Q: Here is the target, bacterial translation initiation factor IF-1, or possibly one domain of it: MKNNVTTIEGEVIENLPNTLFKIHLDESEKIIIGYLSGKMRKHYIKILPGDRVKVEMTPYDLDRGRIVYRKSS
And here is the starting antibody Fv, a VH and VL pair numbered sequentially along each chain: VH: QVQLVQSGAEVKKPGASVKLSCKASGYTFTDYYTHWVRQAPGQSLEWLGWINPEYGVTQYSQKFQDRVTITRDTSARTSYMELSSLRSGDTAVYFCARHLDRSRGYDLEYWGKGTLVTVSS VL: DIQMTQSPDSLAVSLGERATINCKSSQSLFYKLVNKNLLAWYQQKPGQPPKVLIYWASTRLSGVPDRFSASGSGTDFTLTISSLQAADVAVYYCHQTFTSRYTFGQGTKVEIK

A model of the two together, with the target as the first chain:
């Protein structure tokens, strides 16, 4: 239970160096640092400011999350 | 042990700017946000903003966002807070702080001793 | 921004008696990632920086005496000092970190009657 991954939706605000992203989370409106999942890297998924994403987070790191999905427009 | 060492007191005239520093030790500077909080004499605490020192990402209080700038120098393990267009109401003690360990939330566990900024004509 | 309102503004309590401070937020502070309310209580003595006593609404930090306890959820929160001591004379603040723009309550001054 305490090790559960929580998936949270958000918006990419800005690309950062080293394939990182500034993400504004929906409900809390928190700003976190996102990184691509290995699967998304392997598939060359391109993330741009304004994109909607799903981010996996754990209670053990409140400032970073793993991007696992980009919503197709 | 965690320490936040702040720069010395400042006396400024209205309309000037002030830039304060906060040097961190005893922890990995880039792993924790640095926060800035002020307190005018006899008044409540006011949160000014935070910086993610690794990437320079910031968030500011809505009240101060047009006048406050928070920066850092990662090699010096130092955060800076600059407040522009000073007025007498900006007379306060300015604190820097670091939040709890990464897994225990965002509350401000370690504080500097504060820097008094006096704005007078 | 989330408004944080404390009551009362000041409180005079006899030594050994109970002190109770209330805090109300303008919206829920429950954060599903940690399954906790992101509400903390700070103590500030004159000439010192604030000191966090309780985080996640009810979790005492190490070294904080057992006479300090807190409860509440959603928008309504309470700090209790079960037996006031001289060392507890201070201003107490509630503080929310639910949003990325943090806010403090206005503070409650606790004095010995």
């Amino acid at each position: 239970m305490k090790n559960n991954v929580t998936t949270i939706e958000g918006e990419v605000i800005e690309n950062l160096p080293n394939t990182l992203f500034k993400i504004h989370l929906d409900e809390s409106e928190k700003i976190i640092i996102g990184y691509l999942s290995g699967k998304m890297r392997k598939h060359y998924i391109k993330i741009l400011p304004g994109d909607r994403v799903k981010v996996e987070m754990t209670p053990y790191d409140l400032d970073r999350g793993r991007i696992v999905y980009r919503k197709s427009s | 042990q965690v320490q936040l060492v702040q720069s010395g007191a400042e006396v400024k005239k209205p309309g000037a700017s002030v830039k304060l520093s906060c040097k961190a030790s005893g922890y990995t500077f880039t792993d924790y946000y640095t926060h800035w909080v002020r307190q005018a004499p006899g008044q409540s605490l006011e949160w000014l903003g935070w910086i993610n020192p690794e990437y320079g990402v910031t968030q500011y209080s809505q009240k101060f966002q047009d006048r406050v700038t928070i920066t850092r120098d990662t090699s010096a393990r130092t955060s800076y807070m600059e407040l522009s267009s000073l007025r007498s109401g900006d007379t306060a003690v300015y604190f820097c702080a670091r939040h709890l360990d990464r897994s225990r939330g965002y509350d401000l566990e370690y504080w500097g001793k504060g820097t008094l900024v006096t704005v007078s004509s | 921004d989330i408004q944080m309102t404390q009551s009362p503004d000041s409180l005079a309590v006899s030594l050994g008696e109970r002190a109770t401070i209330n805090c109300k937020s303008s919206q829920s502070l429950f954060y599903k990632l940690v399954n906790k309310n992101l509400l903390a209580w700070y103590q500030q003595k004159p000439g010192q920086p604030p000191k966090v006593l309780i985080y996640w609404a009810s979790t005492r930090l190490s070294g904080v005496p057992d006479r300090f306890s807190a409860s509440g959820s959603g928008t309504d929160f309470t700090l209790t000092i079960s037996s006031l001591q001289a060392a507890d004379v201070a201003v107490y603040y509630c503080h929310q970190t639910f949003t990325s723009r943090y806010t403090f309550g206005q503070g409650t001054k606790v004095e010995i009657k």
Where does the antibody sit, and how firm is the evidence?

A: The structures and the outcomes below are all computed; none is measured, and whether any design really binds is unknown. In the model, VH covers a largely nonpolar strand surface on IF-1 (Leu16, Leu20, Ile31, Ile33) edged by Lys22, and its CDR-H3 loop reaches the target's Tyr60 to Asp63 loop. VL covers target residues Glu27 to Lys30 and a patch formed by Met57, Thr58, Pro59 and Leu62. Each mutant is compared with the parent sequence, meaning the best design so far.

Q: Start in CDR-H3, with VH Tyr106 to Thr. What does this substitution do?

A: It ranks about the same, so the parent sequence stays. Tyr106 hydrogen-bonds through its side chain to the backbone of target Leu62 and packs against that residue. Thr106 makes no steady contact. The lost contact probably counts for little in the prediction.

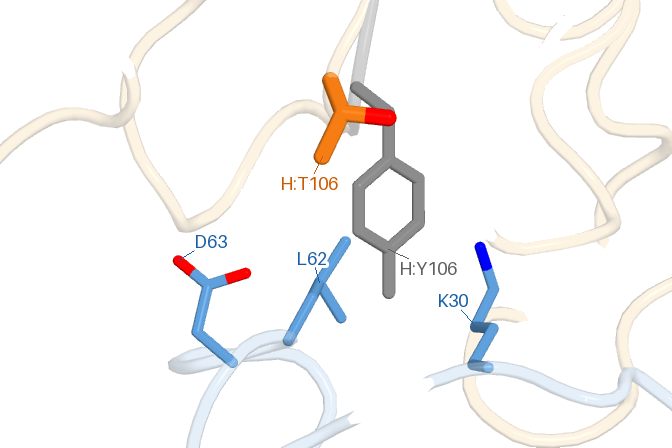
VH Tyr106 to Thr near target Lys30, Leu62 and Asp63, with the old side chain in gray, the new one in orange and the target's residues in blue. Throughout, dashed lines are the polar contacts of just the one model drawn; the discussion ignores those that don't recur across predictions.

Q: And VH Tyr106 to Glu, at the same position?

A: Computed binding is essentially unchanged, and the parent sequence is kept. Glu106 forms a salt bridge with target Lys30 but lies close to the like-charged Asp63. Elsewhere, VH Ser103 loses its packing on Tyr60 and VL Val34 its packing on Leu62. The new attraction may simply be offset by these costs.

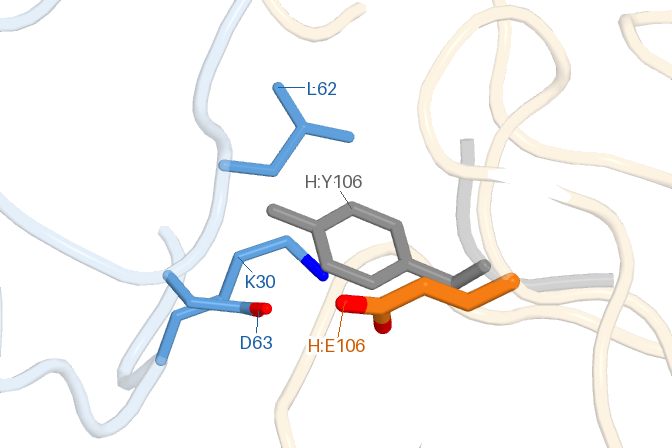
VH Tyr106 to Glu, with target Lys30, Leu62 and Asp63.

Q: Move to CDR-H2. What about VH Val57 to Gln?

A: Predicted affinity falls sharply, and the substitution is dropped. Val57 packs against target Leu16 and Lys22. The model finds no dependable placement for the mutant, so Gln57's own contacts can't be read. A likely reason is that a polar side chain suits the nonpolar surface around Leu16 less well than valine does.

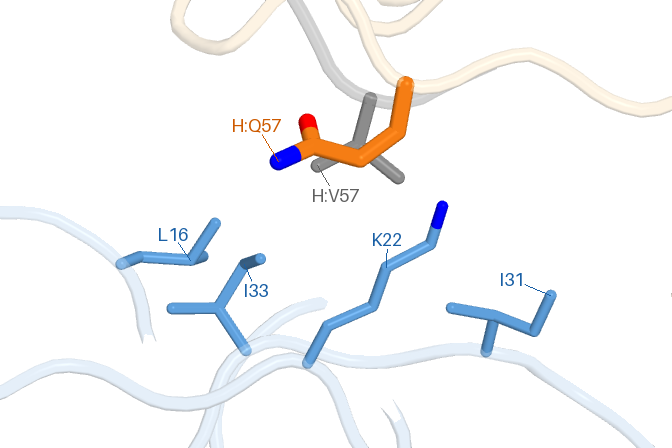
VH Val57 to Gln, with target Leu16, Lys22, Ile31 and Ile33.

Q: Next, a double mutant: VH Tyr55 to Asn in CDR-H2 with VL Tyr31 to Phe in CDR-L1?

A: This pair is computed to be strongly unfavorable, and neither substitution is carried forward. In the parent sequence, VH Tyr55 packs on target Leu20 and Ile33, while VL Tyr31 packs on Ser28 and Lys30. The mutant's pose is too uncertain to show what replaces them. Asn55 gives up an aromatic ring over a nonpolar patch, a plausible cause, but the pair can't divide the blame.

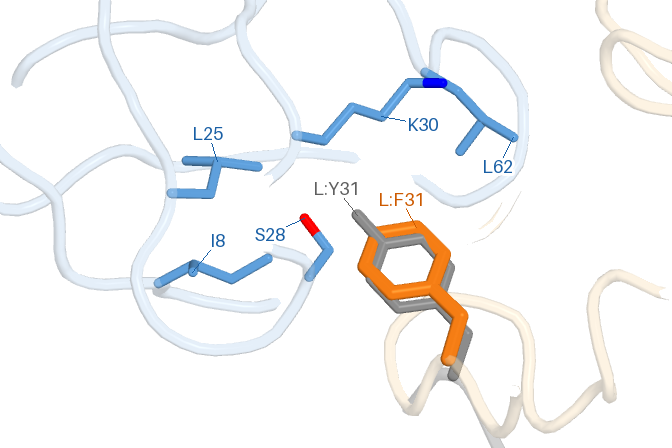
VL Tyr31 to Phe, with target Ile8, Leu25, Ser28, Lys30 and Leu62.

Q: Another pair: VH Asn52 to Pro in CDR-H2 and VH Arg102 to Gln in CDR-H3?

A: The modelled interaction gets much weaker, so the parent sequence stands. Asn52 only grazes target Ile33. Arg102 does more: it forms a salt bridge with Asp61, despite having the like-charged Arg64 nearby. Gln102 has no charge to offer Asp61, which may explain part of the drop, though Pro52 could also contribute. The mutant's pose isn't reliable enough to say more.

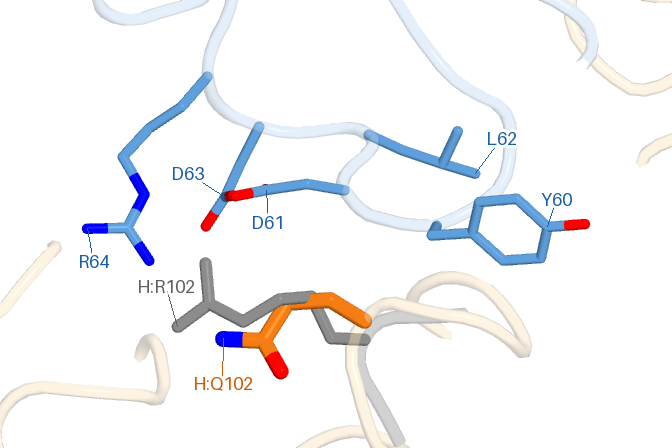
VH Arg102 to Gln, with target Tyr60, Asp61, Leu62, Asp63 and Arg64.

Q: Now VH Tyr55 to Ser, on its own?

A: It ranks far worse and is discarded. Because nothing else changes, the predicted loss belongs to this position. Tyr55 packs on target Leu20 and Ile33; serine is small and polar, and probably can't cover those nonpolar side chains. No trustworthy pose emerges for Ser55.

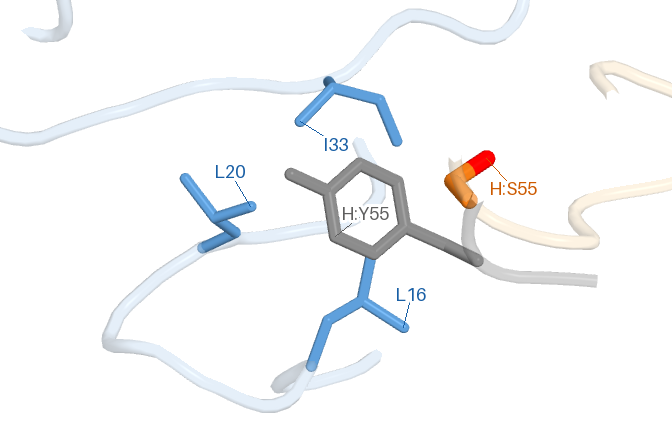
VH Tyr55 to Ser, with target Leu16, Leu20 and Ile33.

Q: Take three together: VH Val57 to Ile, VH Thr58 to Ser and VL Leu33 to Gly?

A: Computed binding goes down by a large margin, and all three are left out. Val57 packs on target Leu16 and Lys22, Thr58 just reaches Lys22, and VL Leu33 packs on Met57, Thr58, Pro59 and Leu62. Glycine has no side chain to fill that last patch, a likely contributor. Still, the three effects aren't separated, and the mutant's contacts are unresolved.

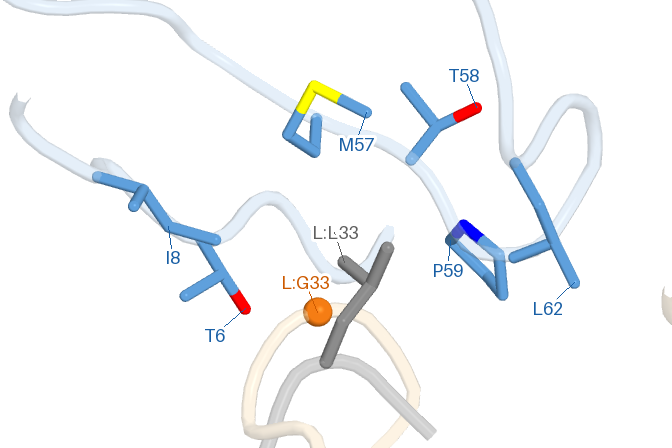
VL Leu33 to Gly, with target Thr6, Ile8, Met57, Thr58, Pro59 and Leu62.

Q: What of VH Phe29 to Ser in CDR-H1 with VL Phe98 to Tyr in CDR-L3?

A: The pair is computed to be favorable, and both substitutions join the parent sequence. VH residue 29 makes no steady target contact before or after. VL Tyr98 keeps what Phe98 had: packing on target Ser28 and a hydrogen bond from its backbone to Lys30. VH Arg102 also gains a backbone-to-backbone hydrogen bond with Leu62. The contacts don't show which substitution helps.

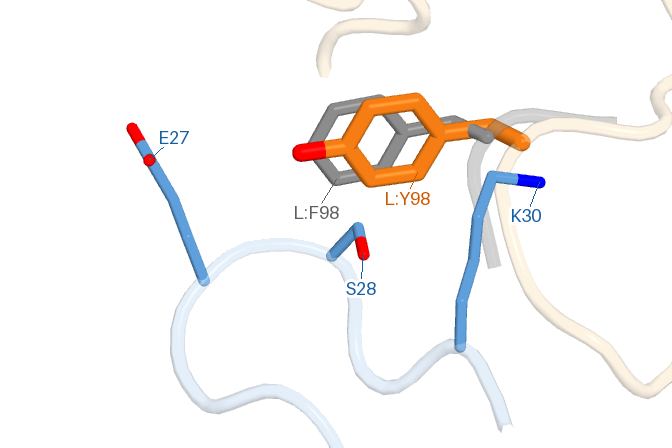
VL Phe98 to Tyr, with target Glu27, Ser28 and Lys30.

Q: From there, VH Tyr55 to Thr, VL Lys32 to Ile and VL Tyr98 to Glu?

A: Predicted affinity drops steeply, so the parent sequence is unchanged. It has Tyr55 on target Leu20 and Ile33, VL Lys32 in a salt bridge with Glu27, and VL Tyr98 against Ser28. Ile32 can't maintain that charge pairing, one possible cause among three. The mutant's own contacts can't be trusted.

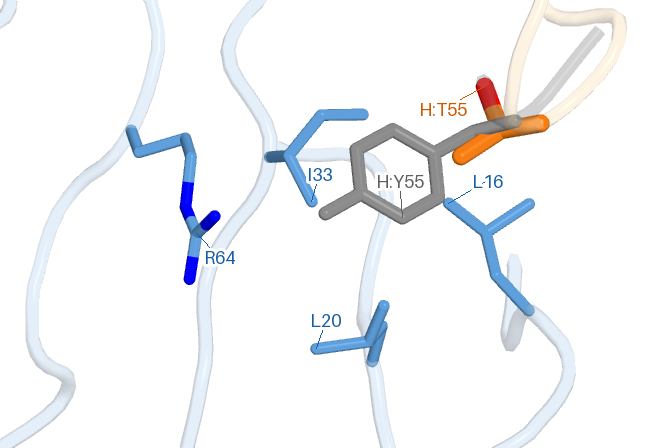
VH Tyr55 to Thr, laid onto the earlier design's pose, with target Leu16, Leu20, Ile33 and Arg64.

Q: How about VH Tyr55 to Phe, VL Leu38 to Glu and VL Tyr98 to Leu?

A: This mutant also ranks far worse, and none of it is kept. Phe55 retains the aromatic ring but lacks tyrosine's hydroxyl; Leu98 loses a ring beside target Ser28; and Leu38 only brushes Lys30 to begin with. With no reliable pose and three simultaneous changes, the result can't be pinned on any of them. It is not evidence against Phe55 alone.

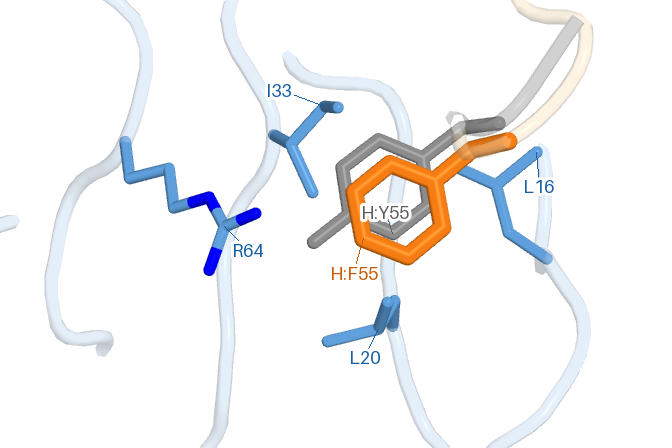
VH Tyr55 to Phe, with target Leu16, Leu20, Ile33 and Arg64.

Q: Back to CDR-H3: VH Arg102 to Phe alone?

A: The substitution is computed to be highly unfavorable and is rejected. In the current parent sequence, Arg102 packs on target Asp61, forms a salt bridge with Asp63 and shares a backbone-to-backbone hydrogen bond with Leu62. Phenylalanine brings bulk but no positive charge for this acidic loop, the probable weakness. Its pose is unresolved.

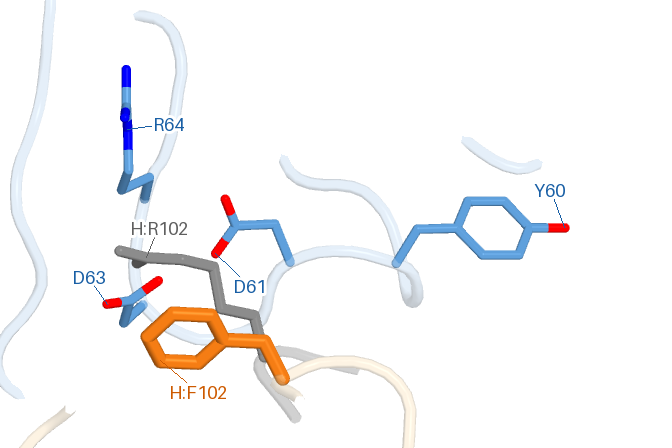
VH Arg102 to Phe, laid onto the earlier design's pose, with target Tyr60, Asp61, Asp63 and Arg64.

Q: And VH Gly56 to Asp, in CDR-H2?

A: It ranks better, and Asp56 enters the parent sequence. Neither Gly56 nor Asp56 makes a steady target contact, so the modelled interface doesn't explain the gain. As a single substitution, though, it earns the predicted credit itself.

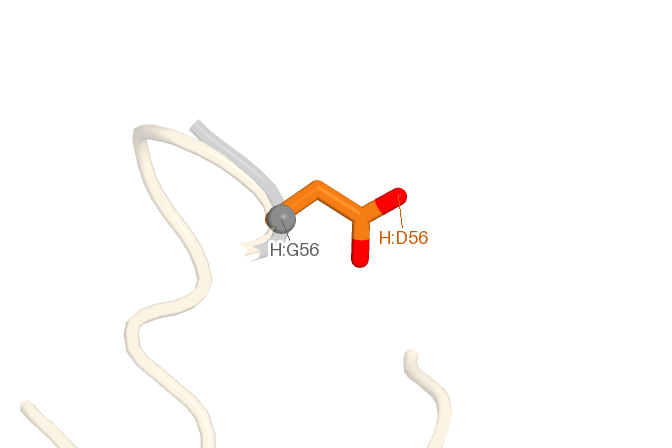
VH Gly56 to Asp, with no target residue close enough to be drawn.

Q: Then VH Asp56 back to Gly, with VL Tyr31 to Phe and VL Thr99 to Ser?

A: Computed binding falls a long way, and the parent sequence holds. Here the pose is readable: Phe31 still packs on target Ser28 and Lys30, Ser99 makes only marginal contact, as Thr99 did, and VL Tyr98 gains a side-chain hydrogen bond to the backbone of Glu27. VH Trp50 loses its packing on Ile31. Restoring Gly56 undoes a substitution that ranked better alone, but these contacts don't account for so large a drop.

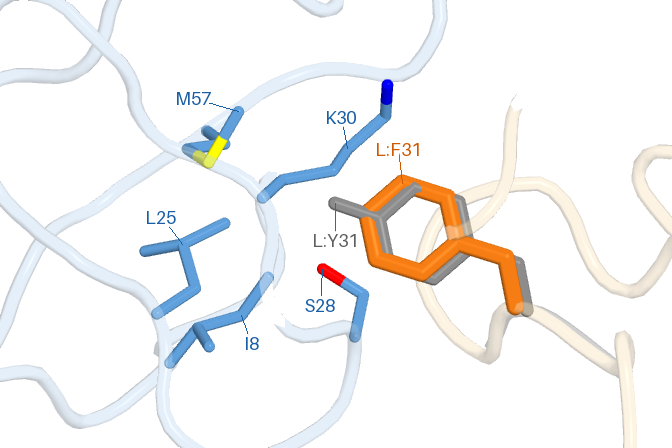
VL Tyr31 to Phe, with target Ile8, Leu25, Ser28, Lys30 and Met57.

Q: What about three in VH: Tyr33 to Gly, Val57 to Pro and Gly105 to Leu?

A: The modelled interaction becomes far weaker, and all three are dropped. Tyr33 packs on and hydrogen-bonds to target Asp63, Val57 packs on Leu16 and Lys22, and Gly105 scarcely meets Leu62. Gly33 removes a whole aromatic side chain, which may matter, but the shares can't be split and the new pose is unreliable.

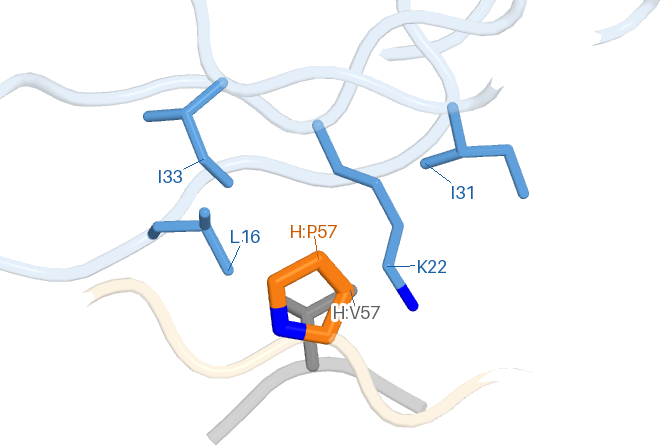
VH Val57 to Pro, with target Leu16, Lys22, Ile31 and Ile33.

Q: Next, VH Gln59 to Trp in CDR-H2, VH Leu100 to Pro in CDR-H3 and VL Leu61 to Ala in CDR-L2?

A: Predicted affinity rises, and all three are adopted. Gln59 packs on target Ile31 alone; Trp59 packs on Ile13, Lys22 and Ile31. Its large aromatic surface is a reasonable source of the gain, though not a proven one, since three residues change. VH residue 100 and VL residue 61 have no steady target contact in either version. Elsewhere, VH Thr58 gains a backbone hydrogen bond to Lys22, VH Tyr106 packs on Lys30, and VL Tyr98 packs on Glu27.

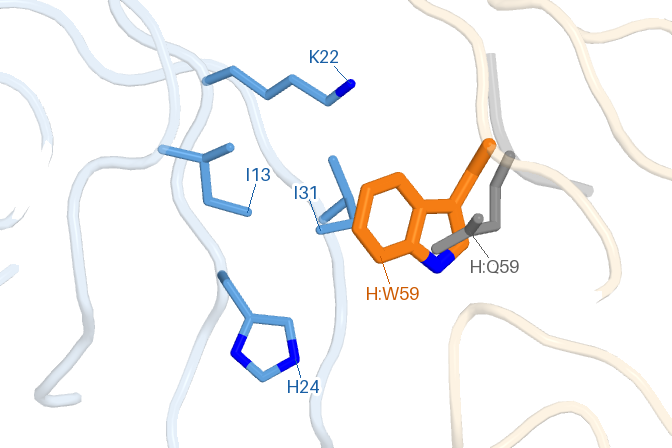
VH Gln59 to Trp, with target Ile13, Lys22, His24 and Ile31.

Q: And VL Lys32 to Ser, in CDR-L1?

A: It ranks worse, so Lys32 remains. The contacts suggest otherwise: Lys32 only skims target Thr6 in this parent sequence, whereas Ser32 hydrogen-bonds to Glu27 through both backbone and side chain. VL Tyr31 and Tyr98 pick up contacts as well. Losing a positive charge near acidic Glu27 may outweigh these gains, but that is a tentative reading.

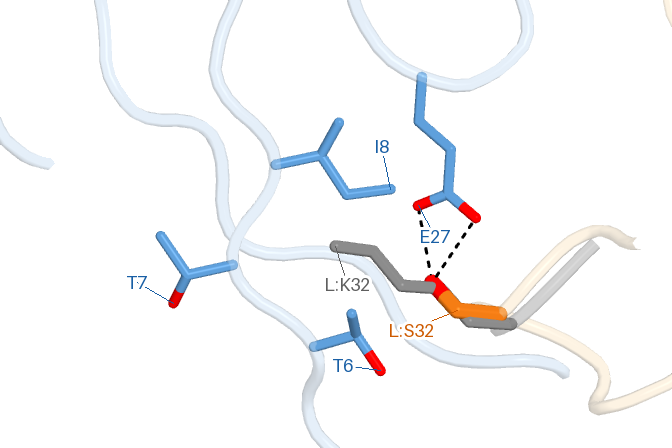
VL Lys32 to Ser, with target Thr6, Thr7, Ile8 and Glu27.

Q: Which design is the overall best?

A: The parent sequence that includes Trp59. It carries Ser29, Asp56, Trp59 and Pro100 in VH, and Ala61 and Tyr98 in VL. It ranks far better than the starting antibody, with a predicted interface of moderate confidence.
The best design, VH and VL: VH: QVQLVQSGAEVKKPGASVKLSCKASGYTSTDYYTHWVRQAPGQSLEWLGWINPEYDVTWYSQKFQDRVTITRDTSARTSYMELSSLRSGDTAVYFCARHPDRSRGYDLEYWGKGTLVTVSS VL: DIQMTQSPDSLAVSLGERATINCKSSQSLFYKLVNKNLLAWYQQKPGQPPKVLIYWASTRASGVPDRFSASGSGTDFTLTISSLQAADVAVYYCHQTYTSRYTFGQGTKVEIK

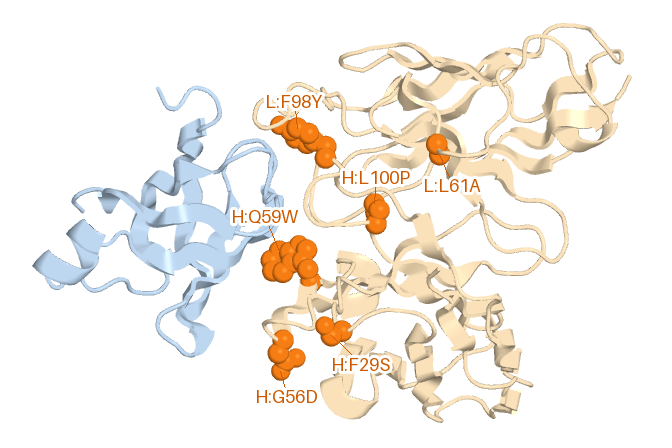
The whole final complex, with the target in pale blue, the binder in pale orange and the side chains that differ from the start as orange spheres.

Q: So what does this target want from a binder?

A: The predictions favor nonpolar and aromatic cover over the IF-1 strands, with positive charge at its acidic loop. At VH 55, keep tyrosine over Leu20 and Ile33: serine alone is heavily penalized, while Asn, Thr and Phe fail only in combinations. At VH 57, keep valine near Leu16 and Lys22; glutamine alone ranks far worse, and Ile and Pro are untested singly. At VH 59, a broad aromatic such as tryptophan looks promising against Ile13, Lys22 and Ile31, though its gain is shared.

At VH 102, keep arginine facing Asp61 and Asp63, since phenylalanine alone is very costly and glutamine fails alongside another change. VH 106 is tolerant: Thr and Glu both rank level with Tyr. Asp56 in VH is favored without a visible contact, a reminder that contacts don't explain everything.

In VL, lysine at 32 is preferred to serine. Leucine at 33 fills the patch around Met57 and Pro59, and tyrosine at 98 sits well beside Glu27 and Ser28, but both of those lessons rest on combined substitutions. Above all, avoid small or polar replacements where a side chain covers the nonpolar strands, and avoid removing the positive charge that faces the acidic loop.